Nanobody mutants against a YraN family protein

The target was a YraN family protein from Alphaproteobacteria: MSERRRQAERAGRKGETLAALYLRLKGYKILESRYRSYYGEIDLIAQKGRAIIFIEVKHRRNLTDGLESVTDFQTDRIMDAAEVYMNTLFDRRPDALNFETRFDIIITGAKLRPVHFKDAWRG

Starting nanobody, numbered sequentially along the chain: QVQLVESGGGLAQAGGSLRLSCAASGRTFSTFIMAWFRQPPGKEREFVAAGNPSLDTTYYADSVKGRFTISRDNAKNTVYLQMNSLKPEDTAVYYCAADDDSDSEVVPFFAYWGQGTQVTVSS

Here is the predicted structure of the unmutated complex.
Amino acid sequence: MSERRRQAERAGRKGETLAALYLRLKGYKILESRYRSYYGEIDLIAQKGRAIIFIEVKHRRNLTDGLESVTDFQTDRIMDAAEVYMNTLFDRRPDALNFETRFDIIITGAKLRPVHFKDAWRG
Amino acid sequence: QVQLVESGGGLAQAGGSLRLSCAASGRTFSTFIMAWFRQPPGKEREFVAAGNPSLDTTYYADSVKGRFTISRDNAKNTVYLQMNSLKPEDTAVYYCAADDDSDSEVVPFFAYWGQGTQVTVSS
């Protein structure tokens, strides 16, 4: 593994930690970090009120790069993983059937304050 | 117009204490999330402490937990960072930041920032 790849991984983990902190400060309850499923990994899963929010965290130098880095394949992967999570959540908490789901992006970067894009795509 | 002004920085010995102040003007900040960040020499800005008065919550970075305390005085529109048991690695420019809990679909983290105050801790 190259030094560039290791540096990118460290930056991604710092961005996820900051994003989780920000969400907690805003009243979100973090349910999962780096949730793994057959379809892939979701960076953060949170709850606020009666909504379950699936969050992708991107570390980029600017907002355009961050938004453009989210591909149809990645969003399909995340939506499939979210469905797995919701099925397991419903088994534990049947009232979650009435919860809404939302897909968000948080973009972090060295020159930018992180920006939270709520409801960034539809599941 | 919103302004944040930090004060109370300076030179301290390892094991010593400093109290930073962040005076806010232009708006009442009693409901704002207030936070402290720092930028050590040659490093990226990092989170130190924050409080959300609406949720009655406080959060600290692991590196300062138990040593630093964030507090506020709403009558003076001022936030404090009490820094005890100082270490050389606490040397940094310390920034005050504020977030007004916007309902926007695109939310920058911490829209308001001060100019910073230097803290230097010698061994």

All structures and binding effects here were computed, and experiments would be needed to confirm them.

1. Carrying isoleucine 33 to tyrosine, aspartate 101 to tyrosine and valine 107 to leucine, the binder was predicted to be severely impaired in binding relative to the starting design. It could not be placed reliably on the target. Binder Ile33 had rested against target Leu25 and Lys26, and binder Asp101 had formed a salt bridge with that lysine. Added bulk and lost charge around the lysine may both have hurt.

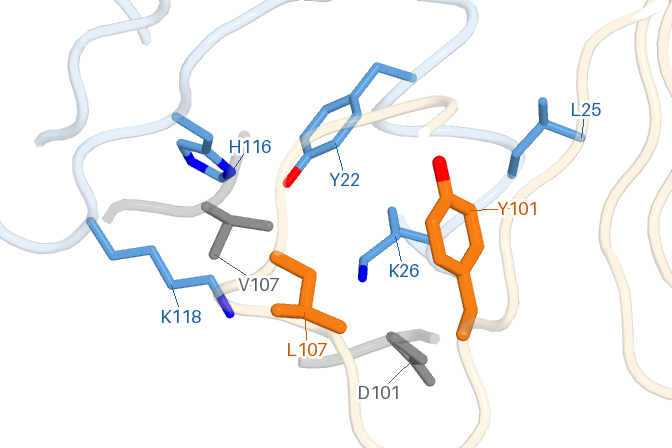
Aspartate 101 to tyrosine and valine 107 to leucine near target Lys26 and His116, with old side chains gray, new ones orange and target residues blue. These views use one predicted model apiece and draw its polar contacts as dashes; the discussion ignores those that don't recur across predictions.

2. Once isoleucine 33 to tryptophan, tyrosine 59 to aspartate and glutamate 105 to glutamine were introduced, the starting design became a far weaker binder in the prediction. No dependable complex emerged. Position 33 in CDR1 again held a large ring, and CDR2 lost the tyrosine that had covered target Arg24 and Leu25. Crowding, or a charge beside the leucine, could have been responsible. Binder Glu105 had bonded to target Lys118 through its backbone, which glutamine could also offer.

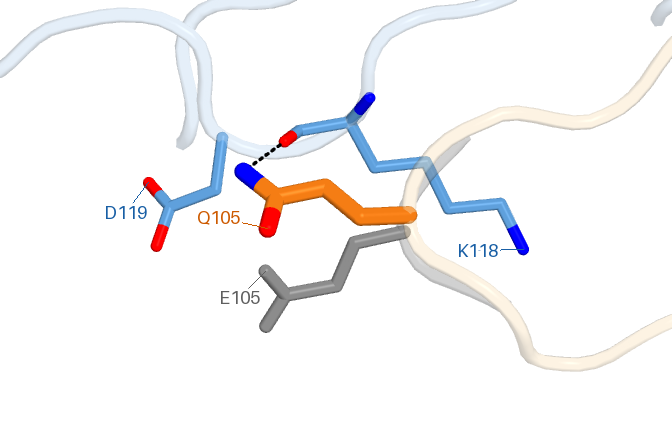
Glutamate 105 to glutamine beside target Lys118 and Asp119.

3. With valine 107 to leucine, proline 108 to glutamine and phenylalanine 109 to tryptophan, all in CDR3, the mutant's computed affinity was higher than the starting design's. Binder Trp109 kept the phenylalanine's contacts with target Tyr22, Ile106, Pro114 and His116 and also reached Leu23 and Lys26, suggesting that the larger ring better filled the space between helix and strands. Binder Gln108 lay against target Arg113 and Val115, whereas proline had only grazed that stretch. Binder Leu107 retained the backbone hydrogen bond to target His116, and framework Glu44 gained a salt bridge to target Lys14. The swaps were carried forward together as the best design so far.

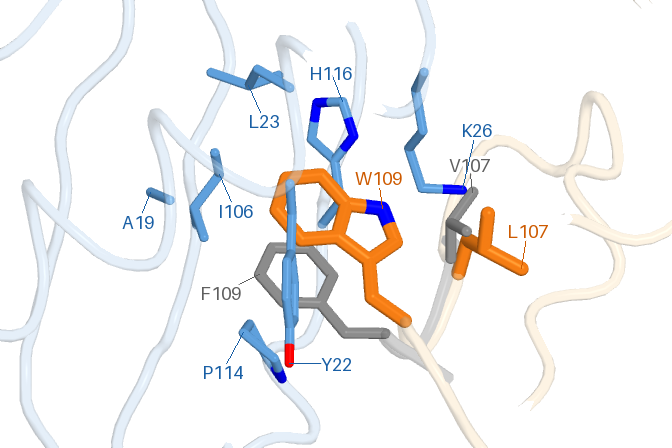
Phenylalanine 109 to tryptophan and valine 107 to leucine among target Tyr22, Leu23, Lys26, Pro114 and His116.

4. Carrying phenylalanine 32 to tyrosine, tyrosine 59 to asparagine and serine 104 to glutamate, the binder showed improved predicted binding over the best design so far. The contacts did not explain this. Binder Asn59 stayed against target Leu25 but gave up the tyrosine's packing and hydrogen bond with target Arg24. Binder position 32 made no lasting contact before or after, and position 104 still only brushed target Lys118, although a negative charge might have suited that neighbor. This mutant became the best design so far.

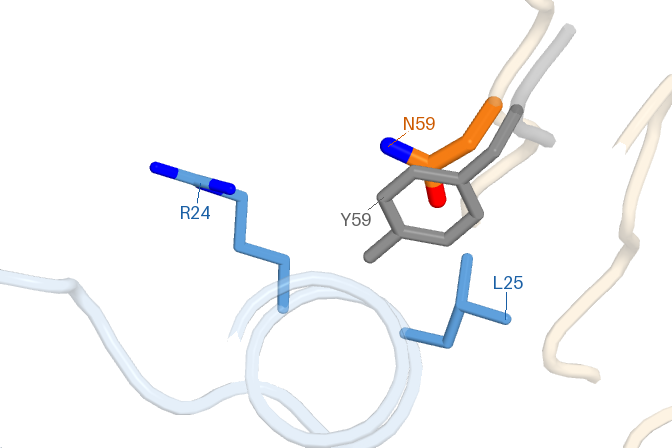
Tyrosine 59 to asparagine beside target Arg24 and Leu25.

5. Once asparagine 59 to methionine, glutamine 108 to leucine and tryptophan 109 to leucine were introduced, modelled binding became much weaker than in the best design so far. Binder Leu109 held on to target Tyr22 and Pro114 but let go of Leu23, Lys26, Ile106 and His116. Binder Leu108 lost Val115 on the target and could not make the hydrogen bond that glutamine had been giving to the Arg113 backbone. Binder Met59 spread onto target Leu21 and Arg24, apparently too little to compensate.

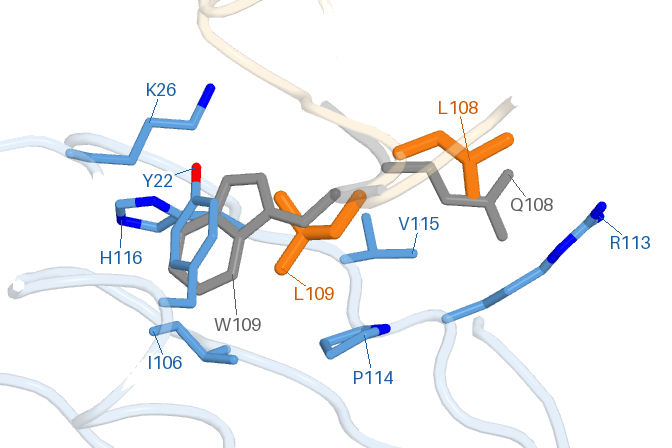
Tryptophan 109 to leucine and glutamine 108 to leucine near target Tyr22, Arg113, Pro114 and Val115.

6. With leucine 55 to threonine, tryptophan 109 to phenylalanine and phenylalanine 110 to tyrosine, predicted affinity was far lower than for the best design so far. The binding position became uncertain. Binder Leu55 had been peripheral, and phenylalanine at 109 had been compatible with the starting complex. That cast suspicion on binder position 110, where a new hydroxyl might have fitted poorly against target Tyr22 and Leu25.

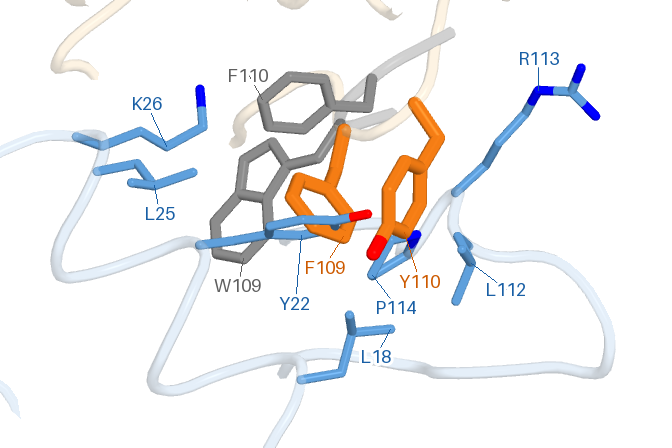
Tryptophan 109 to phenylalanine and phenylalanine 110 to tyrosine, laid onto the earlier design's pose near target Tyr22, Leu25 and Pro114.

7. Carrying isoleucine 33 to valine, aspartate 99 to glutamate and glutamate 105 to glutamine, the binder was computed to bind less well than the best design so far. Binder Glu99 kept the salt bridge to target Lys26 and added a hydrogen bond to Tyr22, while binder Val33 contacted that tyrosine instead of the lysine. Binder Gln105 preserved its backbone bond. CDR2 gained contacts, but framework Phe37 and Phe47 left target Tyr22 and Leu25, and binder Asp103 lost its salt bridge to target Lys118. The rearrangement seemed to cost more than it returned.

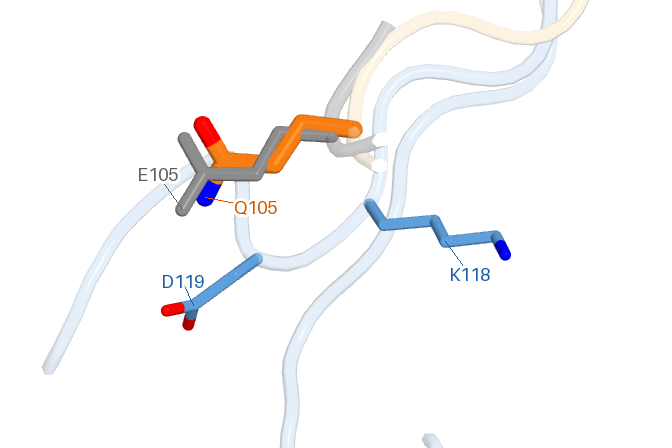
Glutamate 105 to glutamine next to target Lys118 and Asp119.

8. Once isoleucine 33 to valine, leucine 107 to valine and tryptophan 109 to phenylalanine were introduced, the binder was expected to be weaker than the best design so far. Binder Phe109 reached the same target residues as tryptophan, and Val107 kept its backbone bond. However, binder Val33 no longer met target Lys26, Phe37 left target Leu112, and the Asp103 salt bridge disappeared. Smaller side chains may have made the fit looser.

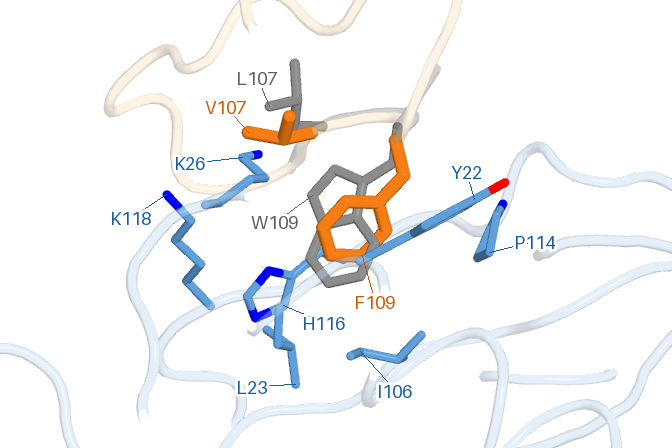
Tryptophan 109 to phenylalanine and leucine 107 to valine near target Tyr22, Lys26, Ile106 and His116.

9. With glutamate 104 to glycine, glutamine 108 to serine and tryptophan 109 to phenylalanine, modelled affinity fell far below that of the best design so far. Binder Ser108 only skimmed target Arg113 and Val115 and lacked glutamine's hydrogen bond, probably because it was too short. This time binder Phe109 missed target Leu23, Lys26 and Ile106, and framework Trp113 separated from target Arg113. Binder position 104 remained marginal.

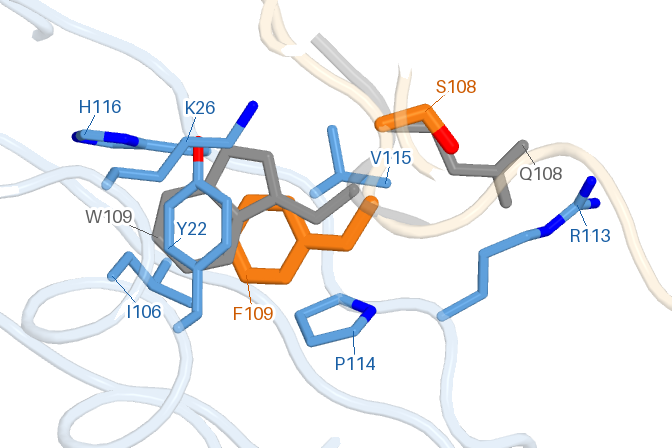
Tryptophan 109 to phenylalanine and glutamine 108 to serine near target Tyr22, Arg113, Pro114 and Val115.

10. Carrying glutamate 104 to glycine, glutamate 105 to proline and tryptophan 109 to phenylalanine, the binder was impaired in predicted binding relative to the best design so far. Binder Pro105 maintained the backbone bond to target Lys118, presumably through its carbonyl, and Phe109 lost only target Leu23. The drop was smaller than for the preceding mutant, consistent with a benefit from keeping Gln108, although position 105 also differed. Removing negative charges near the lysine may have contributed to the loss.

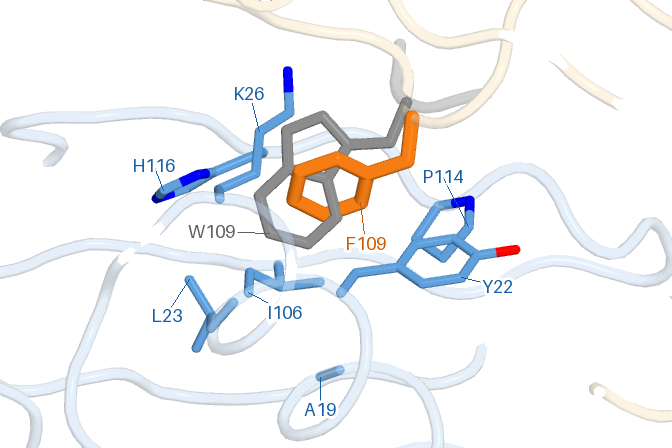
Tryptophan 109 to phenylalanine among target Tyr22, Leu23, Lys26, Ile106 and His116.

11. Once glutamate 104 to glycine, glutamine 108 to serine and tryptophan 109 to leucine were introduced, the mutant became a much weaker predicted binder than the best design so far. Binder Ser108 again made only glancing contact, and Leu109 was confined to target Tyr22 and Pro114. Framework Phe37, Phe47 and Trp113 also shed contacts. Compared with mutant 9, which differed only in having phenylalanine at 109, leucine failed to reach target His116, though both fared badly.

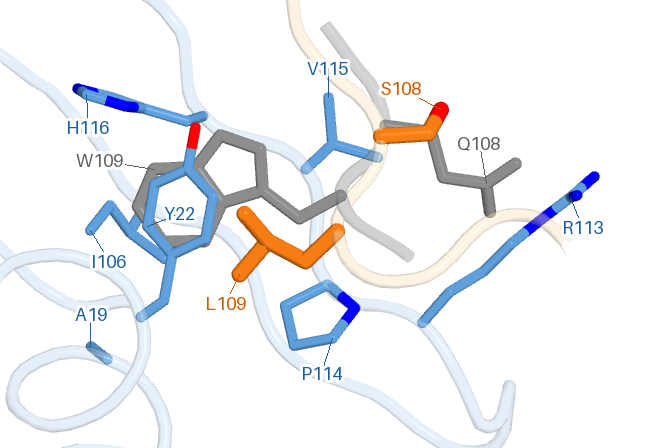
Tryptophan 109 to leucine and glutamine 108 to serine near target Tyr22, Ile106, Arg113 and His116.

12. With glutamate 105 to arginine, glutamine 108 to isoleucine and phenylalanine 110 to tryptophan, computed affinity was lower than for the best design so far. Binder Arg105 added a hydrogen bond to the backbone of target Asp119, but Ile108 lost the bond to target Arg113 and the contact with Val115. Binder Trp110 met the same residues as phenylalanine. Its bulk may have displaced the framework, since Phe37 left target Tyr22 and Leu112 and the Glu44 salt bridge broke.

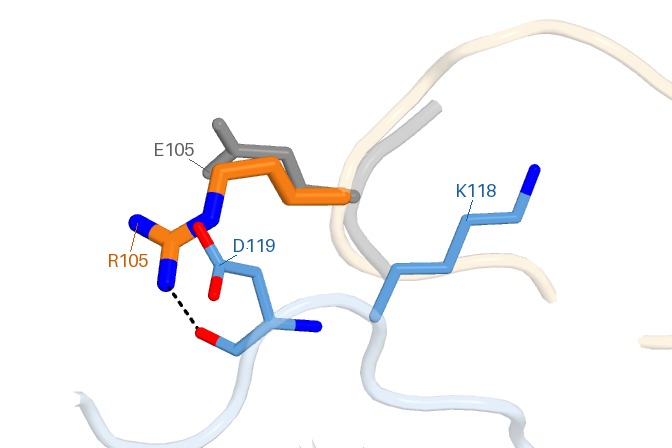
Glutamate 105 to arginine beside target Lys118 and Asp119.

13. Carrying aspartate 101 to serine, leucine 107 to valine and phenylalanine 110 to tyrosine, the binder was predicted to be greatly impaired against the best design so far. No trustworthy placement was found. Valine at binder position 107 had supported a complex before, so the likelier causes were the lost charge facing target Lys26 and the added hydroxyl at binder position 110. These could not be separated.

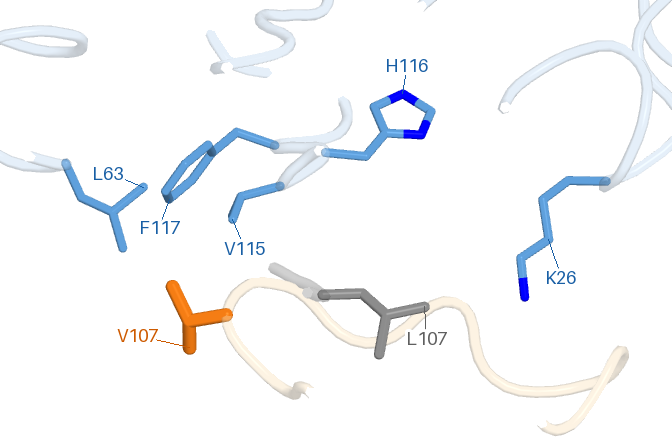
Leucine 107 to valine near target Val115, His116 and Phe117.

14. Once leucine 55 to glycine, aspartate 103 to serine and glutamine 108 to methionine were introduced, expected binding became far weaker than in the best design so far. The complex was too uncertain to read. Serine could not replace the salt bridge from binder Asp103 to target Lys118, nor methionine the hydrogen bond to target Arg113. Binder Leu55 had made little contact, but glycine might have loosened CDR2.

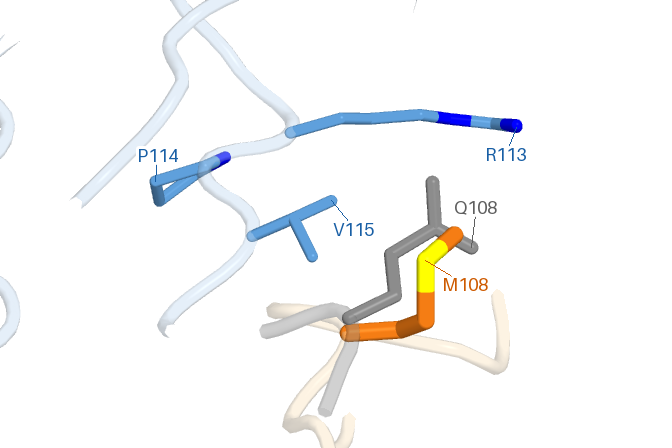
Glutamine 108 to methionine beside target Arg113, Pro114 and Val115.

15. With isoleucine 33 to valine, glutamate 105 to arginine and alanine 111 to phenylalanine, predicted affinity was much lower than for the best design so far. Binder Ala111 had hydrogen bonded through its backbone to target Arg113, which Phe111 hardly reached. Binder Val33 and Trp109 both lost target Lys26. Binder Arg105 gained bonds to the backbone of target Lys118 and Asp119, yet the Asp103 salt bridge vanished. The ring at 111 may have unseated CDR3.

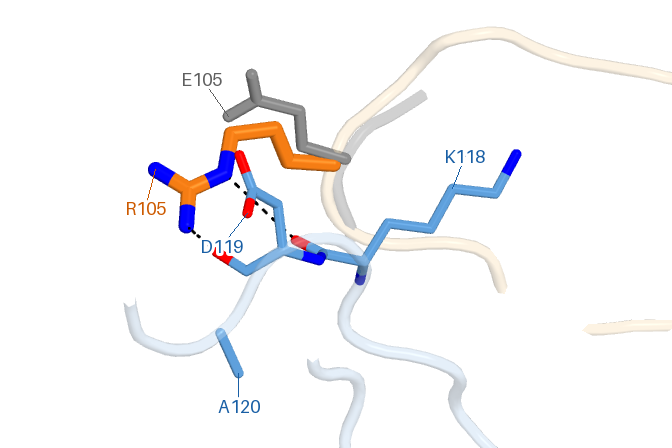
Glutamate 105 to arginine near target Lys118, Asp119 and Ala120.

16. Carrying asparagine 59 to methionine, glutamine 108 to isoleucine and tryptophan 109 to isoleucine, the binder was heavily impaired in modelled binding compared with the best design so far. The pattern echoed mutant 5. Binder Met59 broadened its contact, while Ile108 kept only target Arg113 and Ile109 only target Tyr22 and Pro114. The backbone bond at 109 survived, suggesting that hydrophobic character without a broad ring was insufficient there.

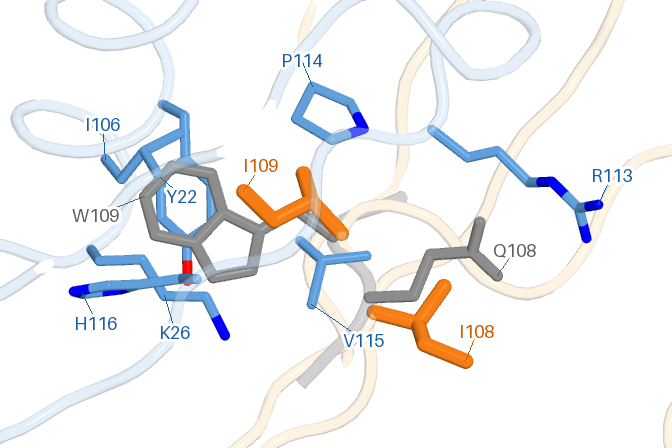
Tryptophan 109 to isoleucine and glutamine 108 to isoleucine near target Tyr22, Arg113, Pro114 and His116.

17. Once asparagine 59 to arginine, leucine 107 to isoleucine and glutamine 108 to aspartate were introduced, the binder was predicted to be far weaker than the best design so far. Binder Asp108 formed a salt bridge with target Arg113 but lost the bond to its backbone and the contact with Val115. Binder Ile107 added contact with target Lys118, and framework Phe47 left target Leu25. Binder Arg59 lay against target Arg24, where like charges may have repelled. These changes only partly accounted for so large a drop.

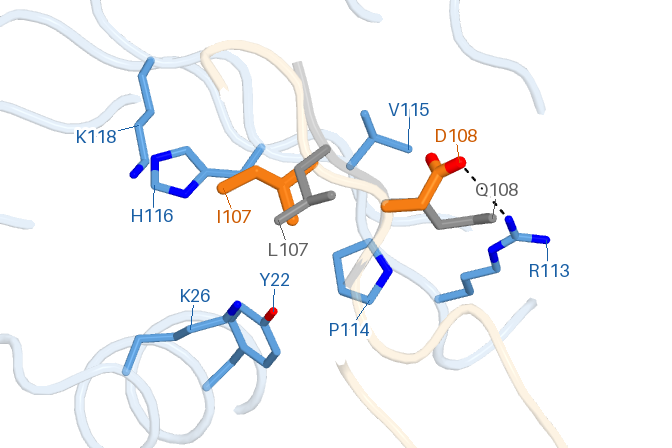
Leucine 107 to isoleucine and glutamine 108 to aspartate near target Arg113, Val115, His116 and Lys118.

The best design overall was mutant 4, predicted to bind far better than the start, with a confidently modelled interface. It combined Leu107, Gln108 and Trp109 with Tyr32, Asn59 and Glu104: QVQLVESGGGLAQAGGSLRLSCAASGRTFSTYIMAWFRQPPGKEREFVAAGNPSLDTTNYADSVKGRFTISRDNAKNTVYLQMNSLKPEDTAVYYCAADDDSDEEVLQWFAYWGQGTQVTVSS

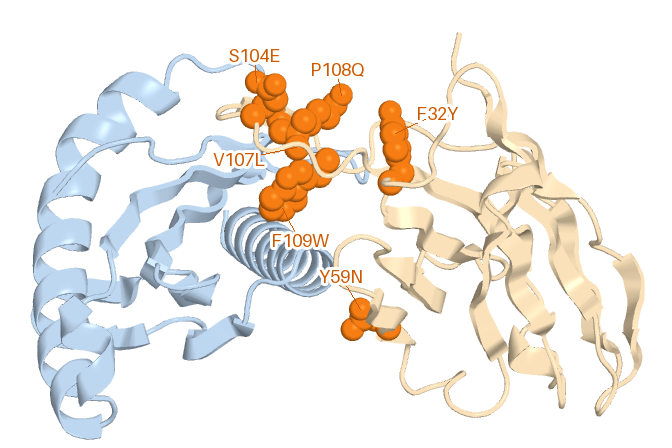
The whole final complex, with the target pale blue, the binder pale orange and side chains that differ from the start as orange spheres.

No swap was tested alone, so the preferences of this target were inferred from combinations. The predictions favored a CDR3 running alongside target residues 113 to 118, held by backbone hydrogen bonds from binder positions 105, 107, 109 and 111. They favored tryptophan at 109, spanning target Tyr22, Leu23, Lys26, Ile106, Pro114 and His116, and glutamine at 108, which both bonded to the target Arg113 backbone and covered Val115.

Around that core, the favored binder had aspartates at 99 and 101 for target Lys26, an aspartate at 103 for Lys118 and a glutamate at 44 for Lys14. Its phenylalanines at 37, 47 and 110 covered the hydrophobic patch of target Leu21, Tyr22, Leu25 and Leu112, with isoleucine at binder position 33 and a small residue at 111.

The predictions disfavored mutants that shrank binder position 109, replaced Gln108 or Phe110, removed Asp101 or Asp103, or put large rings at 33 or 111. Extra contacts from binder positions 59 and 105 never offset the losses that came with them.